Scientist: How does a binder grip a site made of an exposed strand edge and a mostly nonpolar patch beside a helix? Backbone groups need hydrogen bond partners, while greasy side chains need cover from water. The target is a phosphotransferase system HPr family protein from Spirochaetota, and the binder is a nanobody.

The target sequence is: MVNRELTVCNRAGIHARPAANIVKLANKFKSELFLEKETMKINGKSIMGIITLGATYQSKINMICEGPDEQEMADAIQNLFKNRFEE

The starting nanobody is: ELQLVESGGGLVQAGGSLTVSCAASGRTTDITVMGWSRQAPGKERELVAGIILGMTIKYADSVKGRFTISRDNAKNTLYLQMNSLKPEDTAMYYCAASTVFWGDPLIVKNYDYWGQGTQVTVSG

The predicted pose of the binder on its target:
């Protein structure tokens, strides 16, 4: 299990386009992805779940990766957050 | 461990109203989603209503406008107020919850915890 704190770096927060980018990247990995904000934990491979998280600019989100490629998934997702959900 | 116990089921005449309750205990602070499902004889279990903590309520089309889901966080209790009941609403009603939001709250597989059910029978 890999557990890391992420920061939402884009000013618009996590809306439909960032959510789709997160899911697209996460689906390249066999591991499960969970995102947690406050008391809410969601499936990071669900666009509806990510949007429901309601993460805004500068929000802190806990990332949890569990599975055979958890480290690689964690590195890729963390990099996506650092790049403001851009390619 | 999260446990769910339903109550309030019974016999009601068509057109009548009934409220069922679900008491949650254990890891209640971890709950991200709760819902009500029902299973009629010979049919598959279906979600009729779901509530995402502090945000969104969704209803199945078959119950929209007649059923109201609500949650009392202080009592850790989920309610389903059912109005304008029809014989087709006769079913065992199950409370559901999850500590992870897996996806659409109207999908059975997205719930990890289930109660034992309370029978609602609509006559006439």
């Amino acid at each position: 299990m890999v557990n890391r704190e992420l920061t939402v770096c884009n000013r618009a927060g996590i809306h439909a386009r960032p959510a789709a980018n997160i899911v697209k990247l996460a689906n390249k990995f066999k591991s499960e992805l969970f995102l947690e904000k406050e008391t809410m934990k969601i499936n990071g491979k669900s666009i509806m779940g990510i949007i429901t998280l309601g993460a805004t600019y500068q929000s802190k989100i806990n990332m949890i990766c569990e599975g055979p490629d958890e480290q690689e998934m964690a590195d890729a997702i963390q990099n996506l957050f650092k790049n403001r959900f851009e390619e | 461990e999260l446990q769910l116990v339903e109550s309030g089921g019974g016999l009601v005449q068509a057109g009548g109203s009934l409220t069922v309750s679900c008491a949650a205990s254990g890891r209640t602070t971890d709950i991200t989603v709760m819902g009500w499902s029902r299973q009629a004889p010979g049919k598959e279990r279906e979600l009729v209503a779901g509530i995402i903590l502090g945000m969104t309520i969704k209803y199945a089309d078959s119950v929209k406008g007649r059923f109201t889901i609500s949650r009392d966080n202080a009592k850790n209790t989920l309610y389903l107020q059912m109005n304008s009941l029809k014989p087709e609403d006769t079913a065992m009603y199950y409370c559901a919850a999850s500590t992870v939001f897996w996806g659409d709250p109207l999908i059975v597989k997205n719930y990890d915890y289930w109660g034992q059910g309370t029978q609602v029978t609509v006559s006439g």

Colleague: Every structure and every effect on binding we discuss is computed, not measured. Positions run sequentially along each chain, with no antibody numbering scheme. Each trial is built on and compared with the current lead, initially the starting nanobody.

Scientist: The first trial changes V to D at position 100 and F to Q at position 101, in the binder's CDR3 loop. What happens?

Colleague: Predicted affinity is lower. In the lead, V100 rests against target F34, K41 and I42. Binder F101 covers target I42, M48 and G49, and its backbone hydrogen bonds to the backbones of K41 and N43. The variant has no reliable placement. Polar groups probably suit this greasy surface poorly, though the two mutations cannot be judged separately.

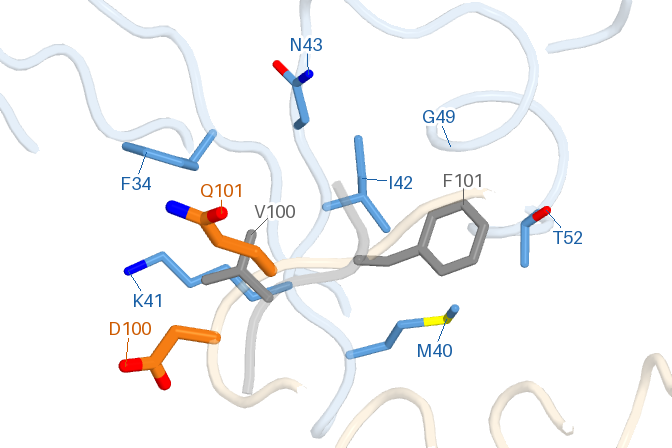
V to D at position 100 and F to Q at position 101, overlaid on the earlier pose, with old side chains gray, new ones orange, and target residues including F34 and I42 blue. Here and below, any dashes link polar atoms that lie close in one sampled model; a bond that most other predictions lack is treated as absent in the text.

Scientist: What about I to T at position 52, in CDR2?

Colleague: That variant is predicted to bind more weakly. Binder I52 lies against the target's T52, which happens to share its number. With threonine, the pose is uncertain, so a cost from adding a hydroxyl to a nonpolar contact is only an inference.

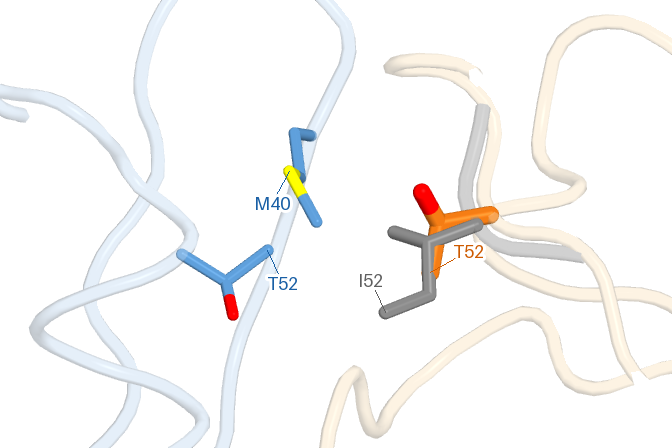
I to T at position 52, overlaid on the earlier pose, with target M40 and T52.

Scientist: And T to F at position 56, in the same loop?

Colleague: Predicted affinity is about the same. Binder T56 has no consistent contact, and the phenylalanine only grazes target T52, perhaps burying too little surface to matter. The lead stays.

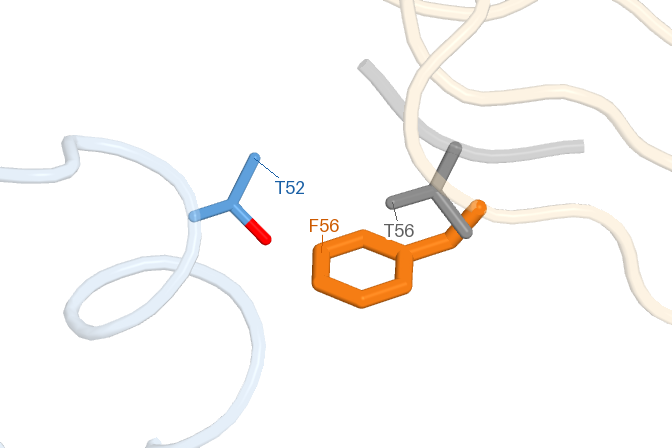
T to F at position 56, with target T52.

Scientist: Suppose CDR3 takes T to Y at position 99 and V to Y at position 100.

Colleague: The modelled interface deteriorates. Binder T99 only brushes target K41, while V100 sits against F34, K41 and I42. The double tyrosine variant cannot be placed with confidence. Two bulky rings may crowd the target strands, but either could be responsible.

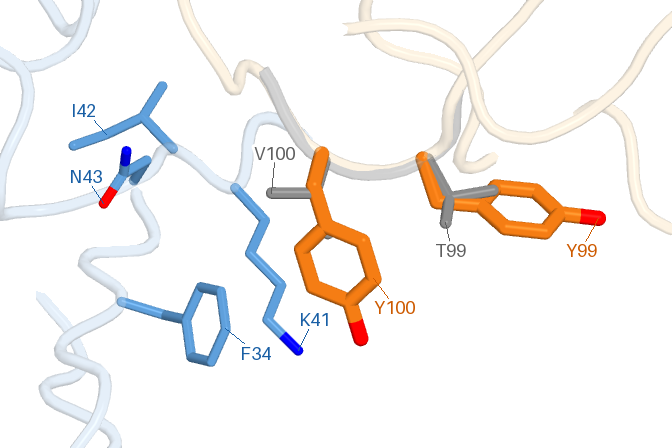
T to Y at position 99 and V to Y at position 100, overlaid on the earlier pose, with target F34, K41, I42 and N43.

Scientist: What does I to V at position 52 do?

Colleague: It is predicted to boost binding, and this becomes the current lead. Where isoleucine presses on target T52, valine just skims M40 and T52, and binder F101 gains contact with target T52. A shorter side chain may let that ring settle. Threonine is about valine's size yet lowers predicted affinity, so staying nonpolar seems important too.

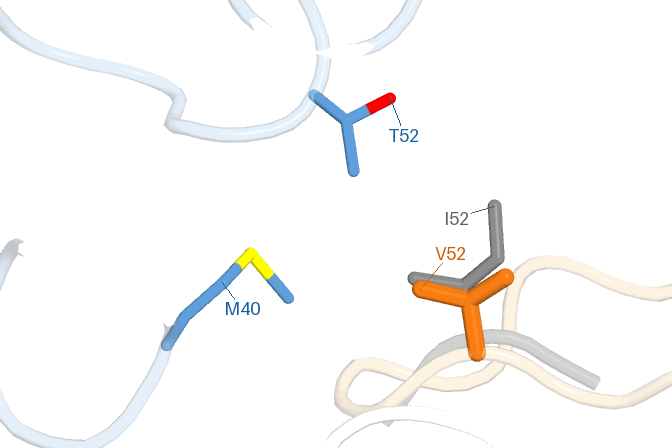
I to V at position 52, with target M40 and T52.

Scientist: How about M to K at position 55 with T to F at position 56, both in CDR2?

Colleague: Predicted affinity is much higher, and both are carried forward. Neither old residue holds a steady contact. Now K55 lies along target M40 and T52 and hydrogen bonds to the backbones of T52 and L53, while F56 rests on T52. Binder T32 and F101 also pick up packing against target M40. Lysine plausibly suits this helix end, offering a hydrocarbon stem for packing and an amine for exposed carbonyls. Still, F56 now sits differently than in its solo trial, so neither mutation gets sole credit.

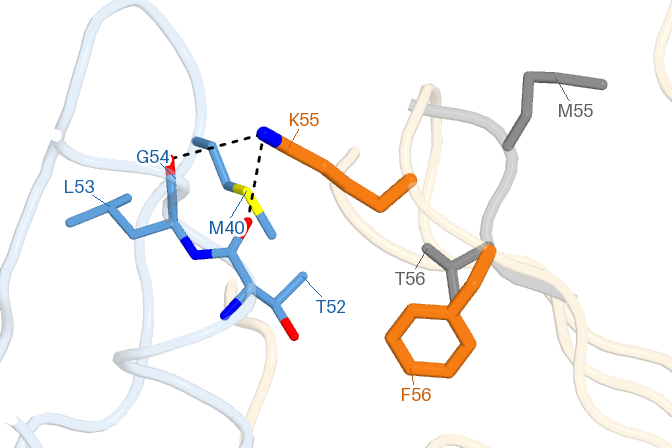
M to K at position 55 and T to F at position 56, with target M40, T52, L53 and G54.

Scientist: Take K to Y at position 55 with G to S at position 103, in CDR3.

Colleague: The pair is predicted to diminish binding sharply. In the lead, K55 bonds to the target helix and G103 lightly touches target S46, M48 and G49. No dependable pose emerges afterward. Losing the amine could hurt, as could adding a side chain where glycine has none.

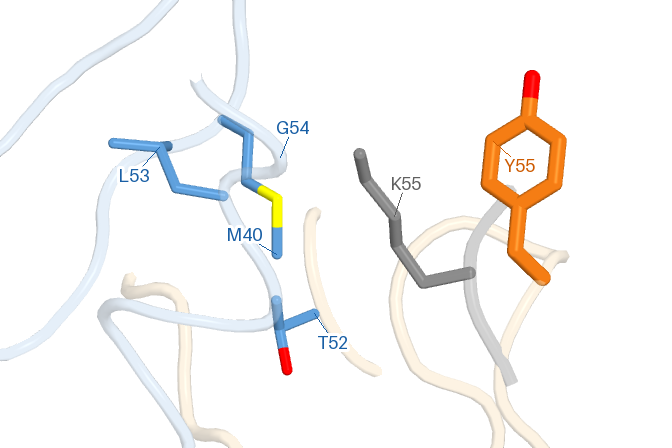
K to Y at position 55, overlaid on the earlier pose, with target M40, T52, L53 and G54.

Scientist: What follows from T to V at position 32, in CDR1, with F to Y at position 101?

Colleague: The modelled interface deteriorates greatly. Either residue at 32 touches target M40. Y101 keeps the backbone bonds and its contacts with target I42 and G49, but loses M40, M48 and T52, and binder F56 loses its packing on T52. The contacts point toward position 101, although this trial does not isolate it.

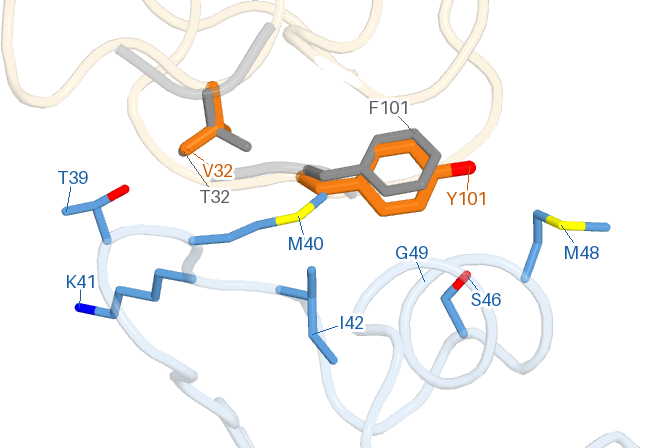
T to V at position 32 and F to Y at position 101, with target residues including M40, I42, M48 and G49.

Scientist: And T to R at position 99?

Colleague: The nanobody is predicted to bind more tightly, so R99 joins the current lead. Both threonine and arginine merely brush target K41, and the contacts do not explain the gain.

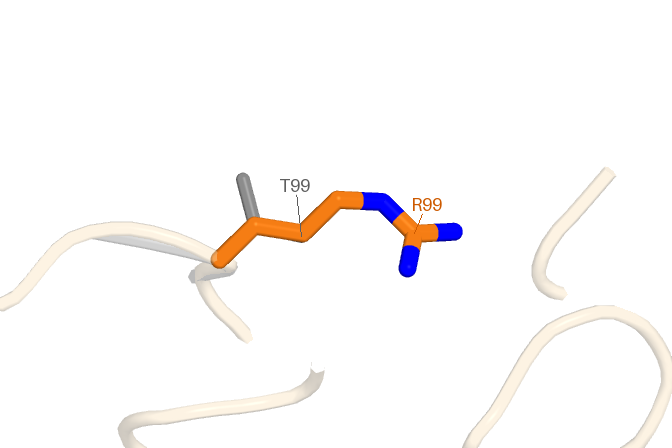
T to R at position 99, with no target residue near enough to draw.

Scientist: What about K to P at position 55 plus R to W at position 99?

Colleague: Predicted affinity is far lower. Proline gives up lysine's packing and its hydrogen bonds to target T52 and L53, while W99, like arginine, hardly meets K41. Binder F56 loses its packing on target T52, and F101 on M40. A new hydrogen bond from binder T32 to the target K41 backbone does not compensate. Proline may also distort CDR2, but tryptophan's share is unknown.

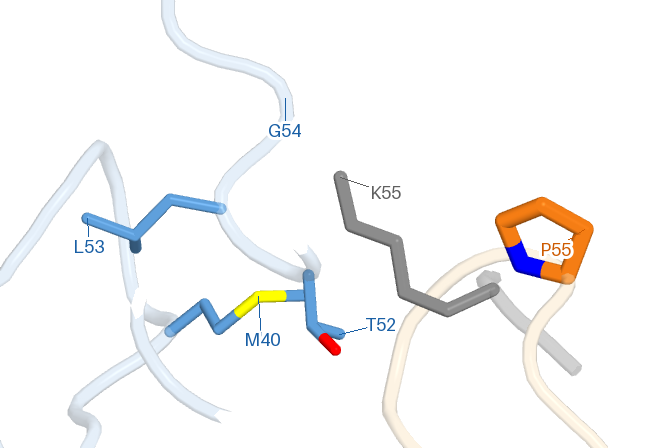
K to P at position 55, with target M40, T52, L53 and G54.

Scientist: How does F to Y at position 101 fare alone?

Colleague: It is predicted to diminish binding. The backbone bonds survive, as does packing on target I42, M48 and G49, but M40 and T52 drop away. Only a hydroxyl is added, which suggests that this snug, nonpolar spot accommodates it poorly.

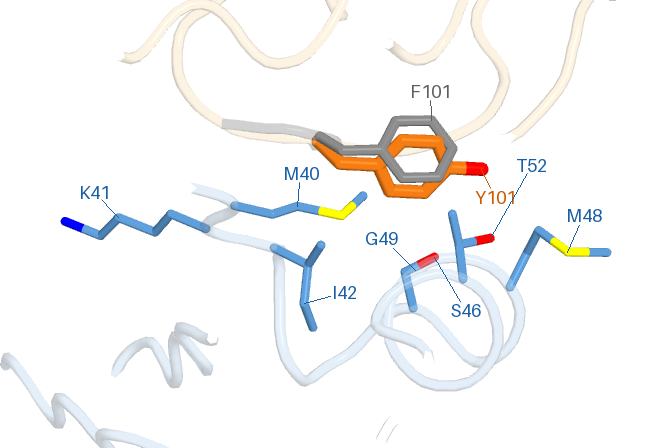
F to Y at position 101, with target residues including M40, I42, M48 and T52.

Scientist: In CDR1, what comes of T to L at position 29 and V to D at position 33?

Colleague: This variant is predicted to bind much more weakly. Binder T29 only skims target T39, V33 has no stable contact, and the variant's pose is unresolved. The contacts offer no explanation, though a charge at 33 might disturb the nanobody's own loop packing.

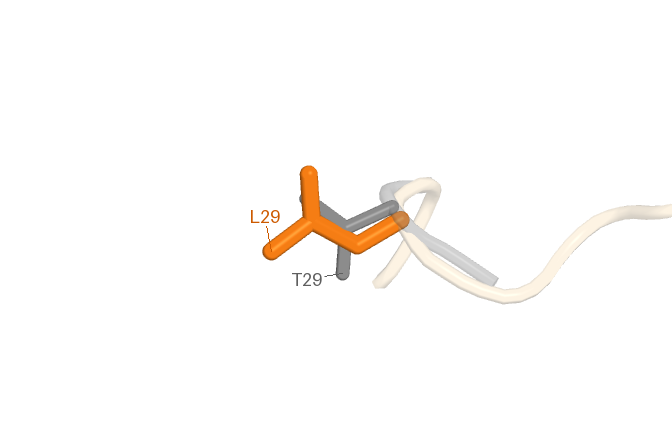
T to L at position 29, overlaid on the earlier pose, with no target residue near enough to draw.

Scientist: And D to G at position 30, also in CDR1?

Colleague: Predicted affinity is essentially unchanged. Aspartate's glancing contact with target T39 disappears with glycine, suggesting that it contributes little. The lead keeps D30.

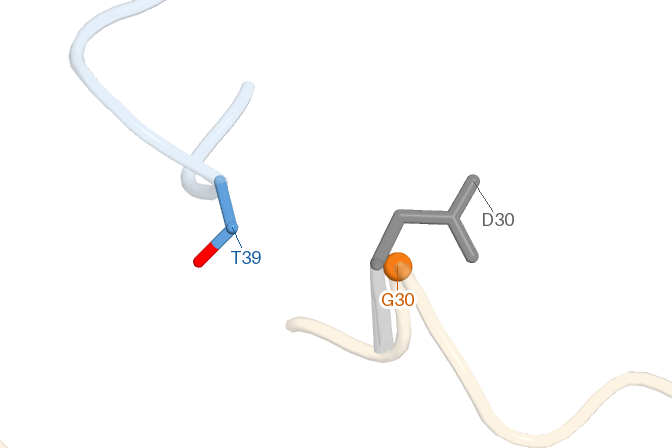
D to G at position 30, with target T39.

Scientist: What does V to I at position 100 do?

Colleague: The modelled interface holds roughly steady. Isoleucine meets the same target residues as valine, F34, K41 and I42, so the extra carbon appears tolerated without adding anything. V100 stays.

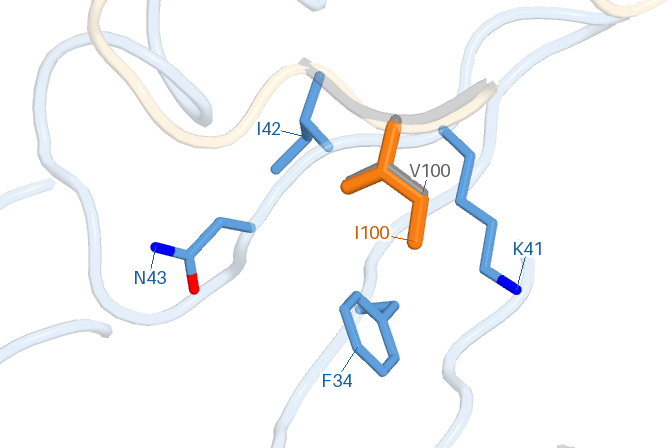
V to I at position 100, with target F34, K41, I42 and N43.

Scientist: How about F to N at position 56?

Colleague: Predicted affinity is much lower. Asparagine scarcely reaches target T52, which the ring covers, and binder F101 loses target M48. This single mutation shows that F56 matters in the current lead, probably by shielding the helix surface and helping to seat CDR3.

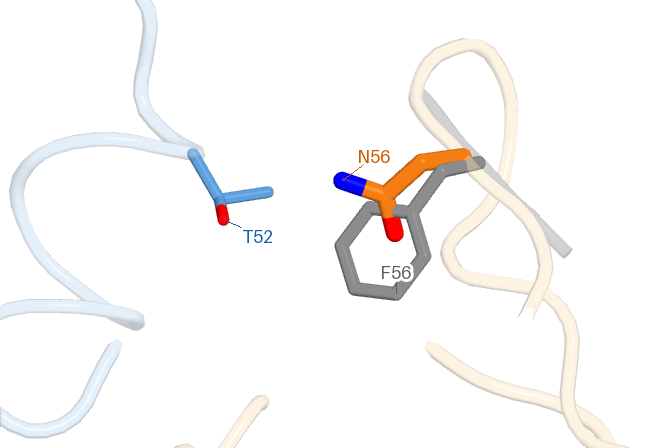
F to N at position 56, with target T52.

Scientist: And F to Q at position 56 together with F to I at position 101?

Colleague: The nanobody is predicted to bind far more weakly. Q56 trades firm packing on target T52 for faint contact with M48 and T52. I101 retains the backbone bonds and target M40, I42 and T52, but misses M48 and G49. Binder T32 also loses target M40, and K55 its bond to T52. Removing both rings seems to loosen neighboring contacts, though their shares cannot be separated.

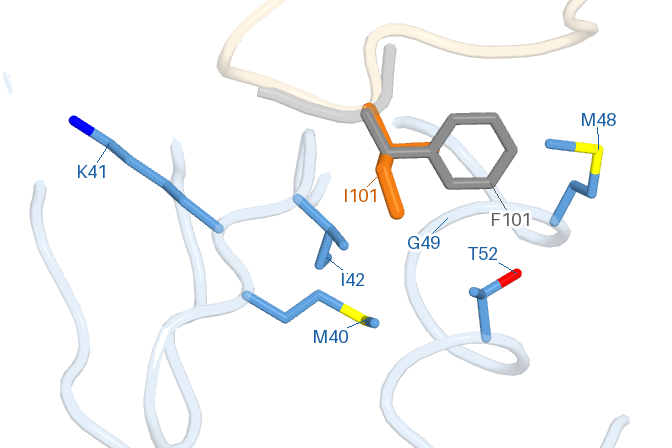
F to I at position 101, with target residues including M40, I42, M48, G49 and T52.

Scientist: Which design ranks best overall?

Colleague: The one carrying I to V at position 52, M to K at position 55, T to F at position 56 and T to R at position 99. Its predicted affinity is far higher than the starting nanobody's, and its interface is modelled with confidence.

Its sequence is: ELQLVESGGGLVQAGGSLTVSCAASGRTTDITVMGWSRQAPGKERELVAGIVLGKFIKYADSVKGRFTISRDNAKNTLYLQMNSLKPEDTAMYYCAASRVFWGDPLIVKNYDYWGQGTQVTVSG

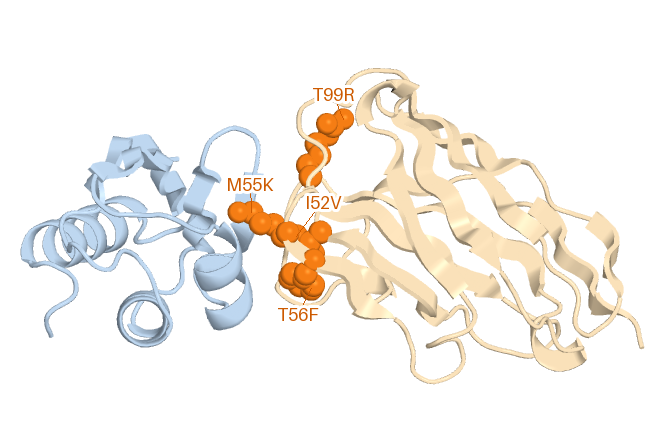
The whole final complex, with the target pale blue, the binder pale orange and side chains that differ from the start as orange spheres.

Scientist: So what does this target want from a binder?

Colleague: The predictions favor a CDR3 that pairs its backbone with the target strand at K41 and N43 and covers the surface on either side. That means valine or isoleucine at 100 and phenylalanine at 101. Binder W102 also packs against target F34 and N43, and T32 against M40, though neither is varied alone. In CDR2, they favor small, nonpolar valine at 52, lysine at 55 to reach the helix backbone, and, in that setting, phenylalanine at 56 over target T52. Arginine is preferred to threonine at 99, for reasons that remain unclear.

They disfavor threonine at 52, asparagine at 56 and even one added hydroxyl at 101. Variants that replace K55, or put aspartate or tyrosine at 100, also fare poorly, although that evidence comes from paired mutations. Keeping the backbone hydrogen bonds is not enough in these models, because predicted affinity can fall with them intact when the surrounding packing is lost.